Researcher: The target is the hydrolase TatD from the Patescibacteria group.

Target sequence: MIDTHSHIAINTERLDFVVLSGSNLEDSKKNIELAKSNPKLKASVGIHPQEMITDNRAQITELENLLKNNKNIVAVGECGLDYSNPPKSPFDKGDFKEMEIVFRSQIELAIKYKKPLIIHSRKAMDETIEILKNYKNISGVIHCYTGGVKRIKNVPENFYLGIDGNITYEDGLVEVVKNIPKDRLVLETDSPFLTPVPYRFEKNQPNYVKFIYQKVANIWGLSFDETEKIIDANAKKLFGI

Starting binder: MLTDEDFLQEAVENARVLGYEPTEAEKERFRRLLAEADTQTEKYDTFRSFLREALRDRGVLERLIREVQ

Predicted structure:
Amino acid sequence: MIDTHSHIAINTERLDFVVLSGSNLEDSKKNIELAKSNPKLKASVGIHPQEMITDNRAQITELENLLKNNKNIVAVGECGLDYSNPPKSPFDKGDFKEMEIVFRSQIELAIKYKKPLIIHSRKAMDETIEILKNYKNISGVIHCYTGGVKRIKNVPENFYLGIDGNITYEDGLVEVVKNIPKDRLVLETDSPFLTPVPYRFEKNQPNYVKFIYQKVANIWGLSFDETEKIIDANAKKLFGI
Amino acid sequence: MLTDEDFLQEAVENARVLGYEPTEAEKERFRRLLAEADTQTEKYDTFRSFLREALRDRGVLERLIREVQ
Repeated sequence: MIDTHSHIAINTERLDFVVLSGSNLEDSKKNIELAKSNPKLKASVGIHPQEMITDNRAQITELENLLKNNKNIVAVGECGLDYSNPPKSPFDKGDFKEMEIVFRSQIELAIKYKKPLIIHSRKAMDETIEILKNYKNISGVIHCYTGGVKRIKNVPENFYLGIDGNITYEDGLVEVVKNIPKDRLVLETDSPFLTPVPYRFEKNQPNYVKFIYQKVANIWGLSFDETEKIIDANAKKLFGI
Repeated sequence: MLTDEDFLQEAVENARVLGYEPTEAEKERFRRLLAEADTQTEKYDTFRSFLREALRDRGVLERLIREVQ
């Protein structure tokens, strides 16, 4: 089993690997160090749209230094668009333009260093898809996919769709999972957030991805083992592992 | 299906599990964000974004990351 998106790395002993998602430079540096000491931990580095600051060019320069100096980084992310709650700013239109610039800058870094993207998109799925379509040599995952059934066909074919613990309690996602091509689905916990059933009011952990695997196995009408083989092959292909 | 008040209760319980109590101002902001969401999926996204922002603002997320050794 593989957890493709976590912010914490405790309770990982039952997993092949866990991808630690960087949200800012500090998280990204910590993820690199953790990945050096534990072969089950894989580092992603990125600037989340909610982690933008006054000088994002300086952040992008330092992010490039991380990619240049650390060959063990498996992805650029978490990055993307969030139009629901932009960073605290007096300039709403300016914030959306800056967010798109920061997102595009990270796409260019992923191309330069030949890394897949881990994409955040909230209230911006059409805009996200439009941006991704402008690039020919990119791959990645739309983490916690919220585009519904209708947008699956519009997501570029080199992108995987991430499904988290919401599948265990949100019935609308069952139809989404049925419509995602089996070779494009990856699973994630987004730990410590959104703990799956049956542990809803506990701190989430990477080992709880097993409940998401079991839910998907039930939706597909497959055994747990066959489901695990398909999804783990997807995650390995996504990250080149 | 969950109501907006159900989502607020879920957010408060998850925040407590993660080691903090939301303020009345944070809860009121979350209610406004929930009211702007059109679907259950968007409300779950609102819920996650709220928890992430509140944890970041208190340095709780950084502390949880550091506890991973």

Modeller: Every structure and outcome here is predicted, and none comes from measurement.

Researcher: The first trial is Leu18Val, in the binder's first helix, where leucine rests against the target's Pro192 and Lys203. What happens?

Modeller: The variant is a poorer predicted binder, so the start remains the running best. It cannot be placed reliably on the target; perhaps valine is too short to reach that surface.

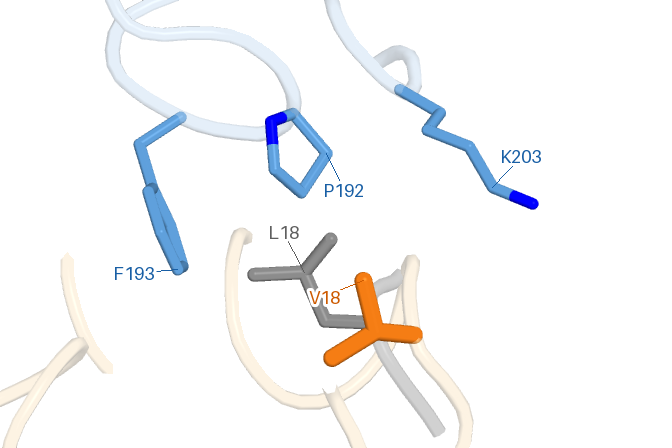
Leu18Val beside target Pro192, Phe193 and Lys203, with the old side chain gray, the new one orange and target residues blue. In every panel, a dashed line is a polar contact in that particular model; a bond that most other predictions lack is treated as absent in the text.

Researcher: Next are Glu10Ile and Arg48Met. Glu10 forms a salt bridge with target Arg200 and touches Phe201. Arg48, in helix 3, pairs with target Asp164 and Asp190 and meets Cys144, Phe193 and Leu194.

Modeller: The pair is predicted to be damaging and is dropped. No dependable pose emerges. Neither nonpolar replacement can form a salt bridge, a plausible cost, but their effects cannot be separated.

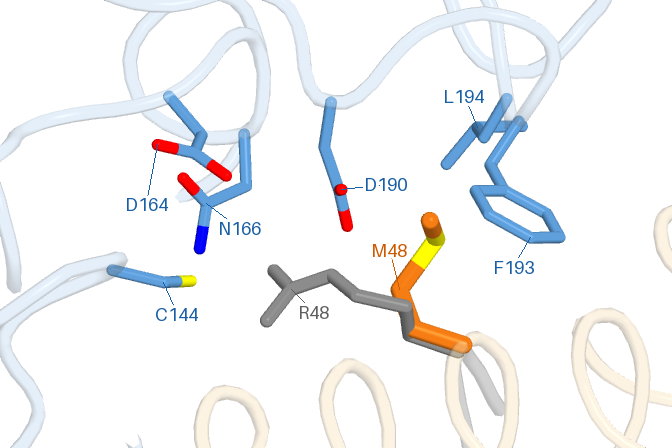
Arg48Met with target Cys144, Asp164, Asn166, Asp190, Phe193 and Leu194.

Researcher: What about Asn14Asp with Gln69Asn? Asn14 only grazes target Phe201, and the terminal Gln69 has no lasting contact.

Modeller: The modelled interface improves, making this the running best. Asp14 pairs with target Arg200 and lies against Phe201, while Asn69 brushes target Ala9, Ile10 and Leu34. The added charge pair may help, though contacts also shift elsewhere: binder Arg48 loses its bridge to target Asp190, and binder Leu61 reaches target Phe193.

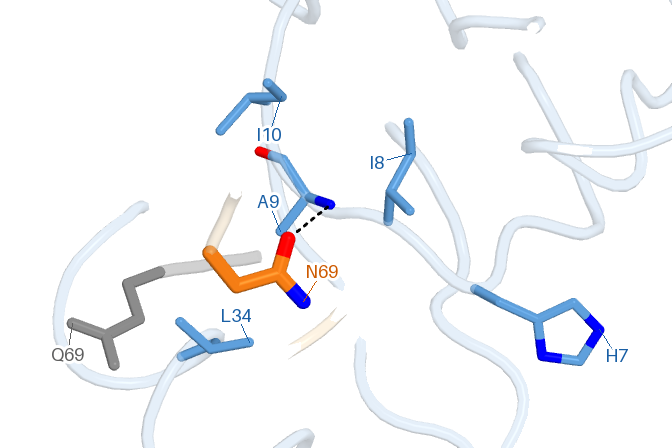
Gln69Asn near target His7, Ile8, Ala9, Ile10 and Leu34, with the old binder laid onto the new pose.

Researcher: And Glu13Ile with Leu33Glu? Glu13 leans on target Phe201; Leu33, in helix 2, has no stable target partner.

Modeller: This design is predicted to bind more tightly, and both swaps stay. Ile13 still meets target Phe201, and Glu33 remains off the interface. A hydrophobic side chain probably suits the aromatic ring better, although neither swap is tested alone.

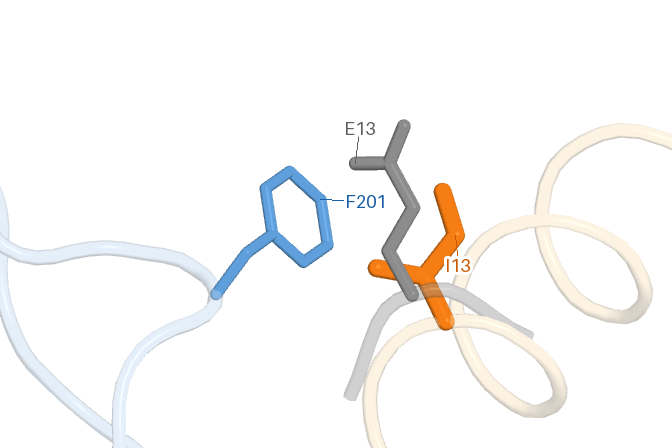
Glu13Ile beside target Phe201.

Researcher: Arg58Asn changes a helix 3 residue that makes no consistent contact with the target. How does it fare?

Modeller: It is computed to be favorable and joins the running best. Asn58 has no steady partner either, so contacts do not explain the gain.

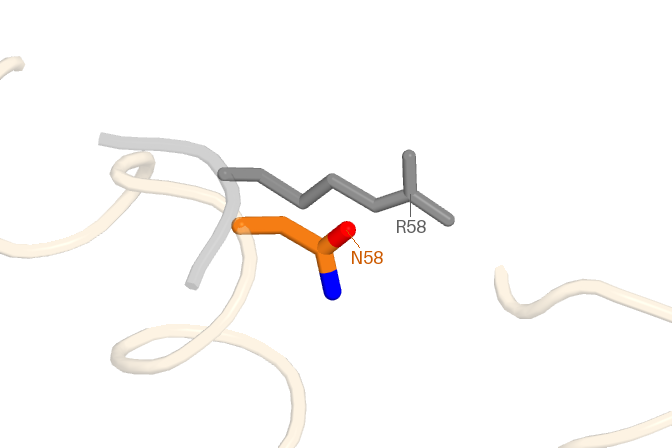
Arg58Asn, with no target residue close enough to draw.

Researcher: Now Val17Ala, Arg48Tyr, Glu62Gln and Val68Glu come together. Val17 touches target Phe201, Glu202 and Lys203. Arg48 now pairs with target Glu170, beside Leu194 and the like-charged Arg122. Glu62 sits near target Glu26, and Val68 against target Ile8 and Ile10.

Modeller: Predicted binding is about the same, so the running best stands. Ala17 keeps only target Glu202, while Tyr48 hydrogen-bonds to target Glu170 and touches Asn166 and Leu194. Gln62 removes a like-charge pairing, and Glu68 adds a salt bridge to target Lys203. Gains and losses may cancel.

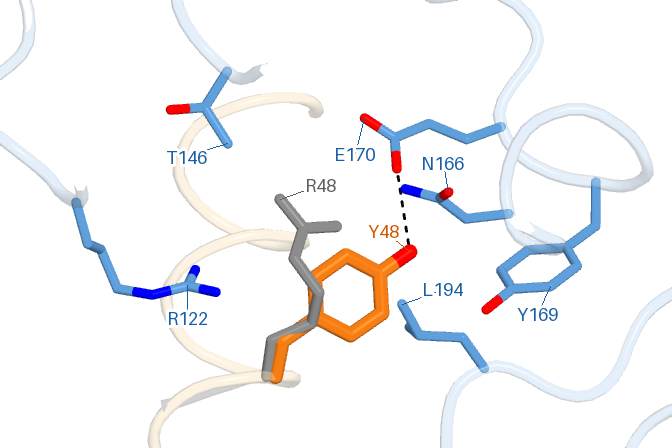
Arg48Tyr among target Arg122, Thr146, Asn166, Tyr169, Glu170 and Leu194.

Researcher: What if Val17Ala comes with Arg66Asn? Val17 has those same partners, and Arg66, in helix 4, has no firm contact.

Modeller: The swaps are predicted to be tolerated, without gain, and are not kept. Ala17 only skims its target patch, while Asn66 hydrogen-bonds to target Lys30. Either these changes offset each other or neither matters much.

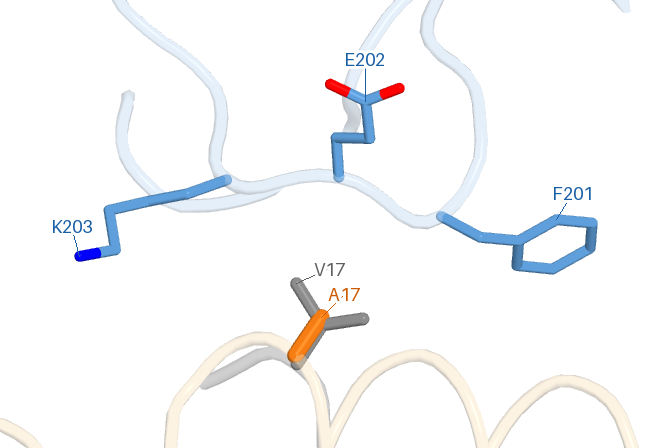
Val17Ala beside target Phe201, Glu202 and Lys203.

Researcher: Asp14Val replaces the aspartate that pairs with target Arg200 and touches Phe201. What follows?

Modeller: The variant is predicted to bind more weakly, so Asp14 stays. Valine still meets target Phe201, but the salt bridge disappears, along with some contacts elsewhere. This lone swap suggests that the position benefits from a negative charge as well as packing.

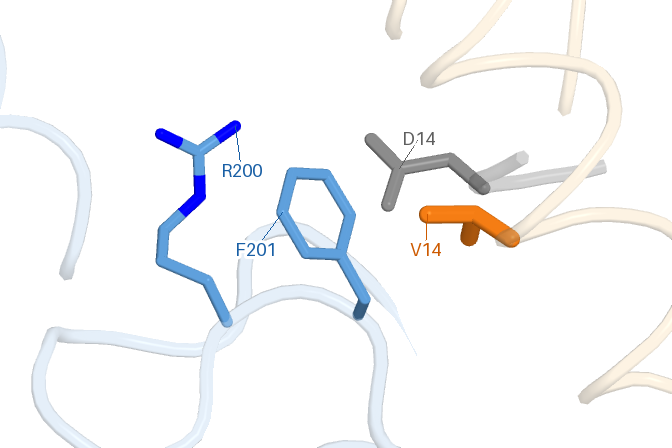
Asp14Val with target Arg200 and Phe201.

Researcher: How about Glu10Asp and Leu55Tyr? Glu10 engages target Arg200 and Phe201, and Leu55 rests on target Phe193.

Modeller: The modelled interface deteriorates, and both are discarded. Each new residue keeps its phenylalanine neighbour, but Asp10 loses the bridge to target Arg200. Aspartate has the same charge and is one carbon shorter, so reach may be the problem, though the bulkier Tyr55 could contribute.

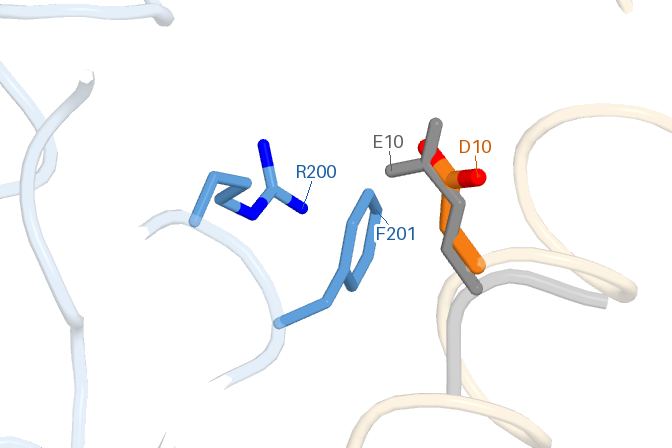
Glu10Asp with target Arg200 and Phe201.

Researcher: In helix 3, Glu53 hydrogen-bonds to target Gln50 and Asn85. What does Glu53Met do?

Modeller: It leaves predicted binding essentially unchanged, and Glu53 is retained. Methionine only grazes those residues, suggesting that the hydrogen bonds add little net benefit, perhaps because water can replace them.

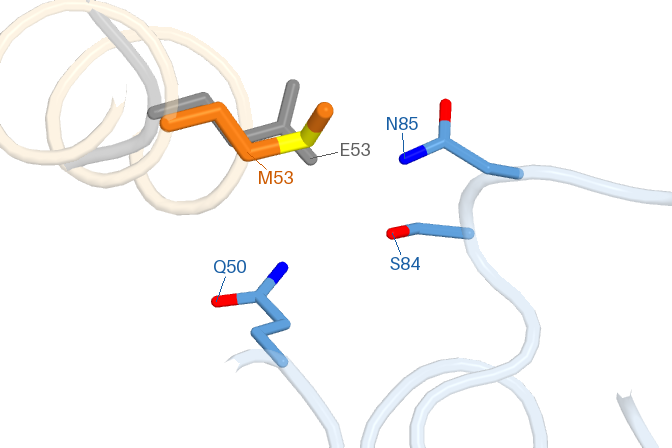
Glu53Met near target Gln50, Ser84 and Asn85.

Researcher: Next come Lys27Gln and Asn69Gln. Lys27, in helix 2, has no regular target contact. Asn69 by now hydrogen-bonds to the backbone of target His7 and Ala9 and nestles against Ile8 and Ala9.

Modeller: Together they are computed to be unfavorable, so neither is adopted. Gln69 merely brushes target Ile10. Its extra carbon may push the amide out of register with the backbone, although an effect of Lys27Gln cannot be excluded.

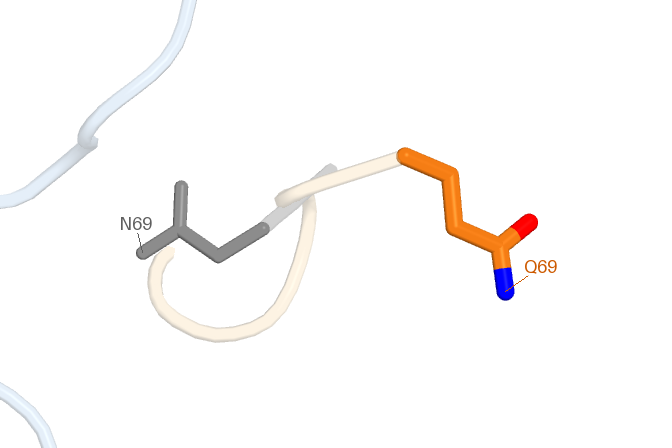
Asn69Gln, with the old binder laid onto the new pose and no target residue close enough to draw.

Researcher: And Arg66Asn alone, where the arginine has no persistent partner?

Modeller: The swap is predicted to be neutral and is left out. Asn66 again hydrogen-bonds to target Lys30, while binder Leu61 loses target Pro192. Since adding Val17Ala gives a similar outcome, that swap probably costs little.

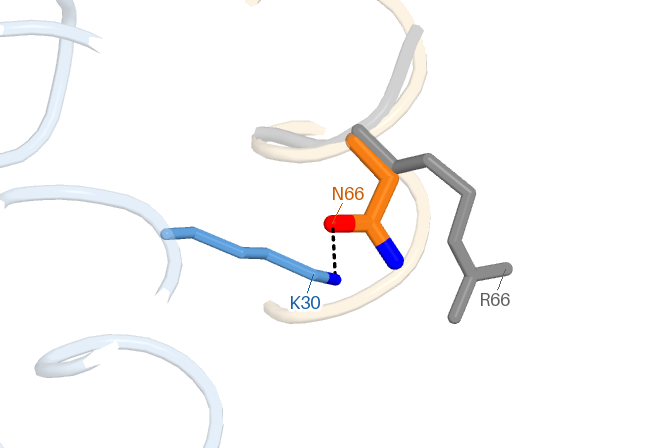
Arg66Asn beside target Lys30.

Researcher: What of Tyr44Lys with Asn69Phe? Tyr44, in helix 3, lies against target Tyr169 and Glu170, and Asn69 holds the target backbone at His7 and Ala9.

Modeller: This is a far poorer predicted binder, and the running best is unchanged. With no trustworthy pose, the cause is uncertain. Lysine gives up aromatic packing, and phenylalanine's side chain cannot make asparagine's hydrogen bonds; either or both could be responsible.

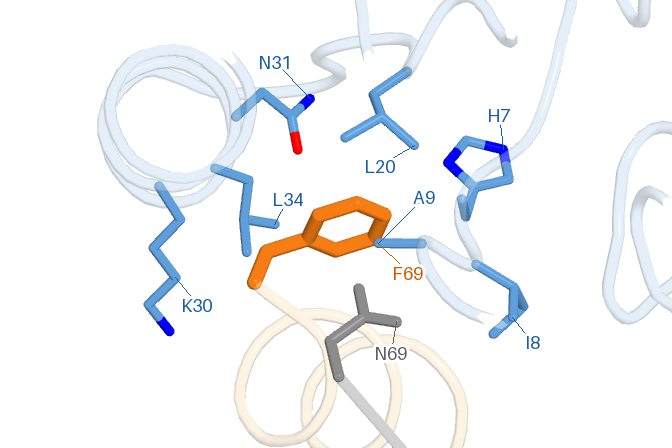
Asn69Phe laid onto the earlier design's pose, near target residues including His7, Ile8, Ala9 and Leu34.

Researcher: Consider Glu10Tyr and Arg48Lys. Glu10 bridges to target Arg200 beside Phe201, and Arg48 to target Glu170 beside Leu194.

Modeller: Weaker binding is predicted, so both are set aside. Tyr10 keeps target Phe201 and Lys48 keeps target Leu194, but the salt bridges vanish, which may explain the decline. Lysine preserves the charge without reproducing arginine's pairing.

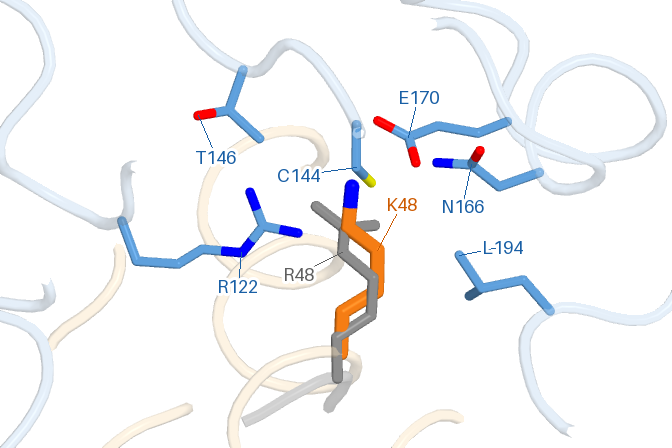
Arg48Lys among target Arg122, Cys144, Thr146, Asn166, Glu170 and Leu194.

Researcher: Another trial combines Arg52Phe, Ala54Ile, Asp57Ala and Val68Thr. Arg52 hydrogen-bonds to target His7, pairs with Asp190 and touches Phe193. Binder Ala54 and Asp57 lack steady contacts, and Val68 meets target Ile8 and Ile10.

Modeller: The combination is predicted to be advantageous and becomes the running best. Phe52 settles against target Arg122, Phe193 and Leu194. Binder Ile54 and Ala57 stay off the interface, and Thr68 keeps valine's partners. Binder Arg56 gains a hydrogen bond to target Ser23, contact with His48 and a salt bridge to Glu78. Aromatic packing and these additions may outweigh the lost contacts, but no single swap can be credited.

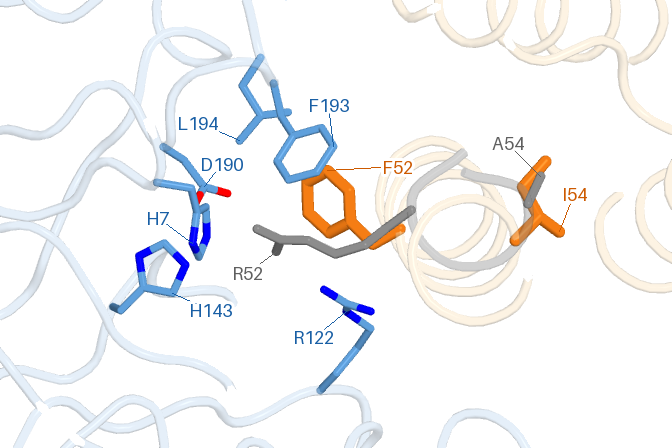
Arg52Phe and Ala54Ile with target His7, Arg122, His143, Asp190, Phe193 and Leu194.

Researcher: What about Leu18Phe with Arg66Glu? Leu18 sits against target Pro192, Phe193 and Lys203, and Arg66 just reaches target Lys30.

Modeller: The pair is computed to be unfavorable and is not carried forward. Both positions keep their neighbours, but amid other shifts, binder Asp14 loses its bridge to target Arg200 and binder Arg56 its hydrogen bond to target Ser23. The larger ring may nudge the binder aside, though the charge reversal could also matter.

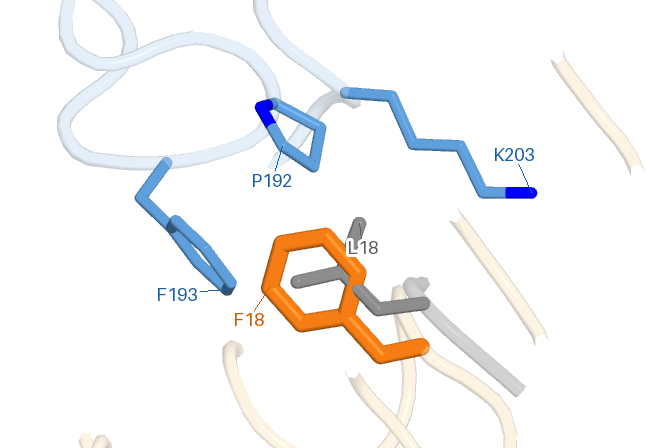
Leu18Phe beside target Pro192, Phe193 and Lys203.

Researcher: Which design is best overall?

Modeller: The one carrying Glu13Ile, Asn14Asp, Leu33Glu, Arg52Phe, Ala54Ile, Asp57Ala, Arg58Asn, Val68Thr and Gln69Asn. It is a far better predicted binder than the start, with a confidently modelled interface.

Final binder: MLTDEDFLQEAVIDARVLGYEPTEAEKERFRRELAEADTQTEKYDTFRSFLFEILRANGVLERLIRETN

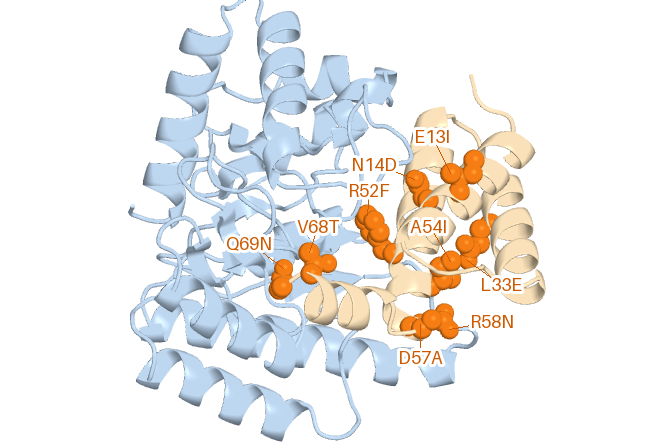
The final complex, with the target pale blue, the binder pale orange and side chains that differ from the start as orange spheres.

Researcher: So what does this target want from a binder?

Modeller: On helix 1, the predictions favor acidic Glu10 and Asp14 facing target Arg200, hydrophobic Ile13 on target Phe201, and medium-sized Leu18 against target Pro192, Phe193 and Lys203.

On helix 3, they favor aromatic Tyr44 beside target Tyr169, and a residue at 48 able to bond with target Glu170, as arginine does. Nonpolar Phe52 and Leu55 cover target Phe193, while Arg56 supplies a positive charge for target Glu51 and Glu78. At the tail, Asn69's short amide suits the target backbone at His7 and Ala9.

The predictions argue against removing the charge at binder position 14. Shortening or neutralizing Glu10, resizing Leu18, putting methionine or lysine at 48, and replacing Tyr44 or Asn69 also look risky. Of these warnings, only Asp14Val and Leu18Val rest on lone swaps; the rest are inferred from combinations.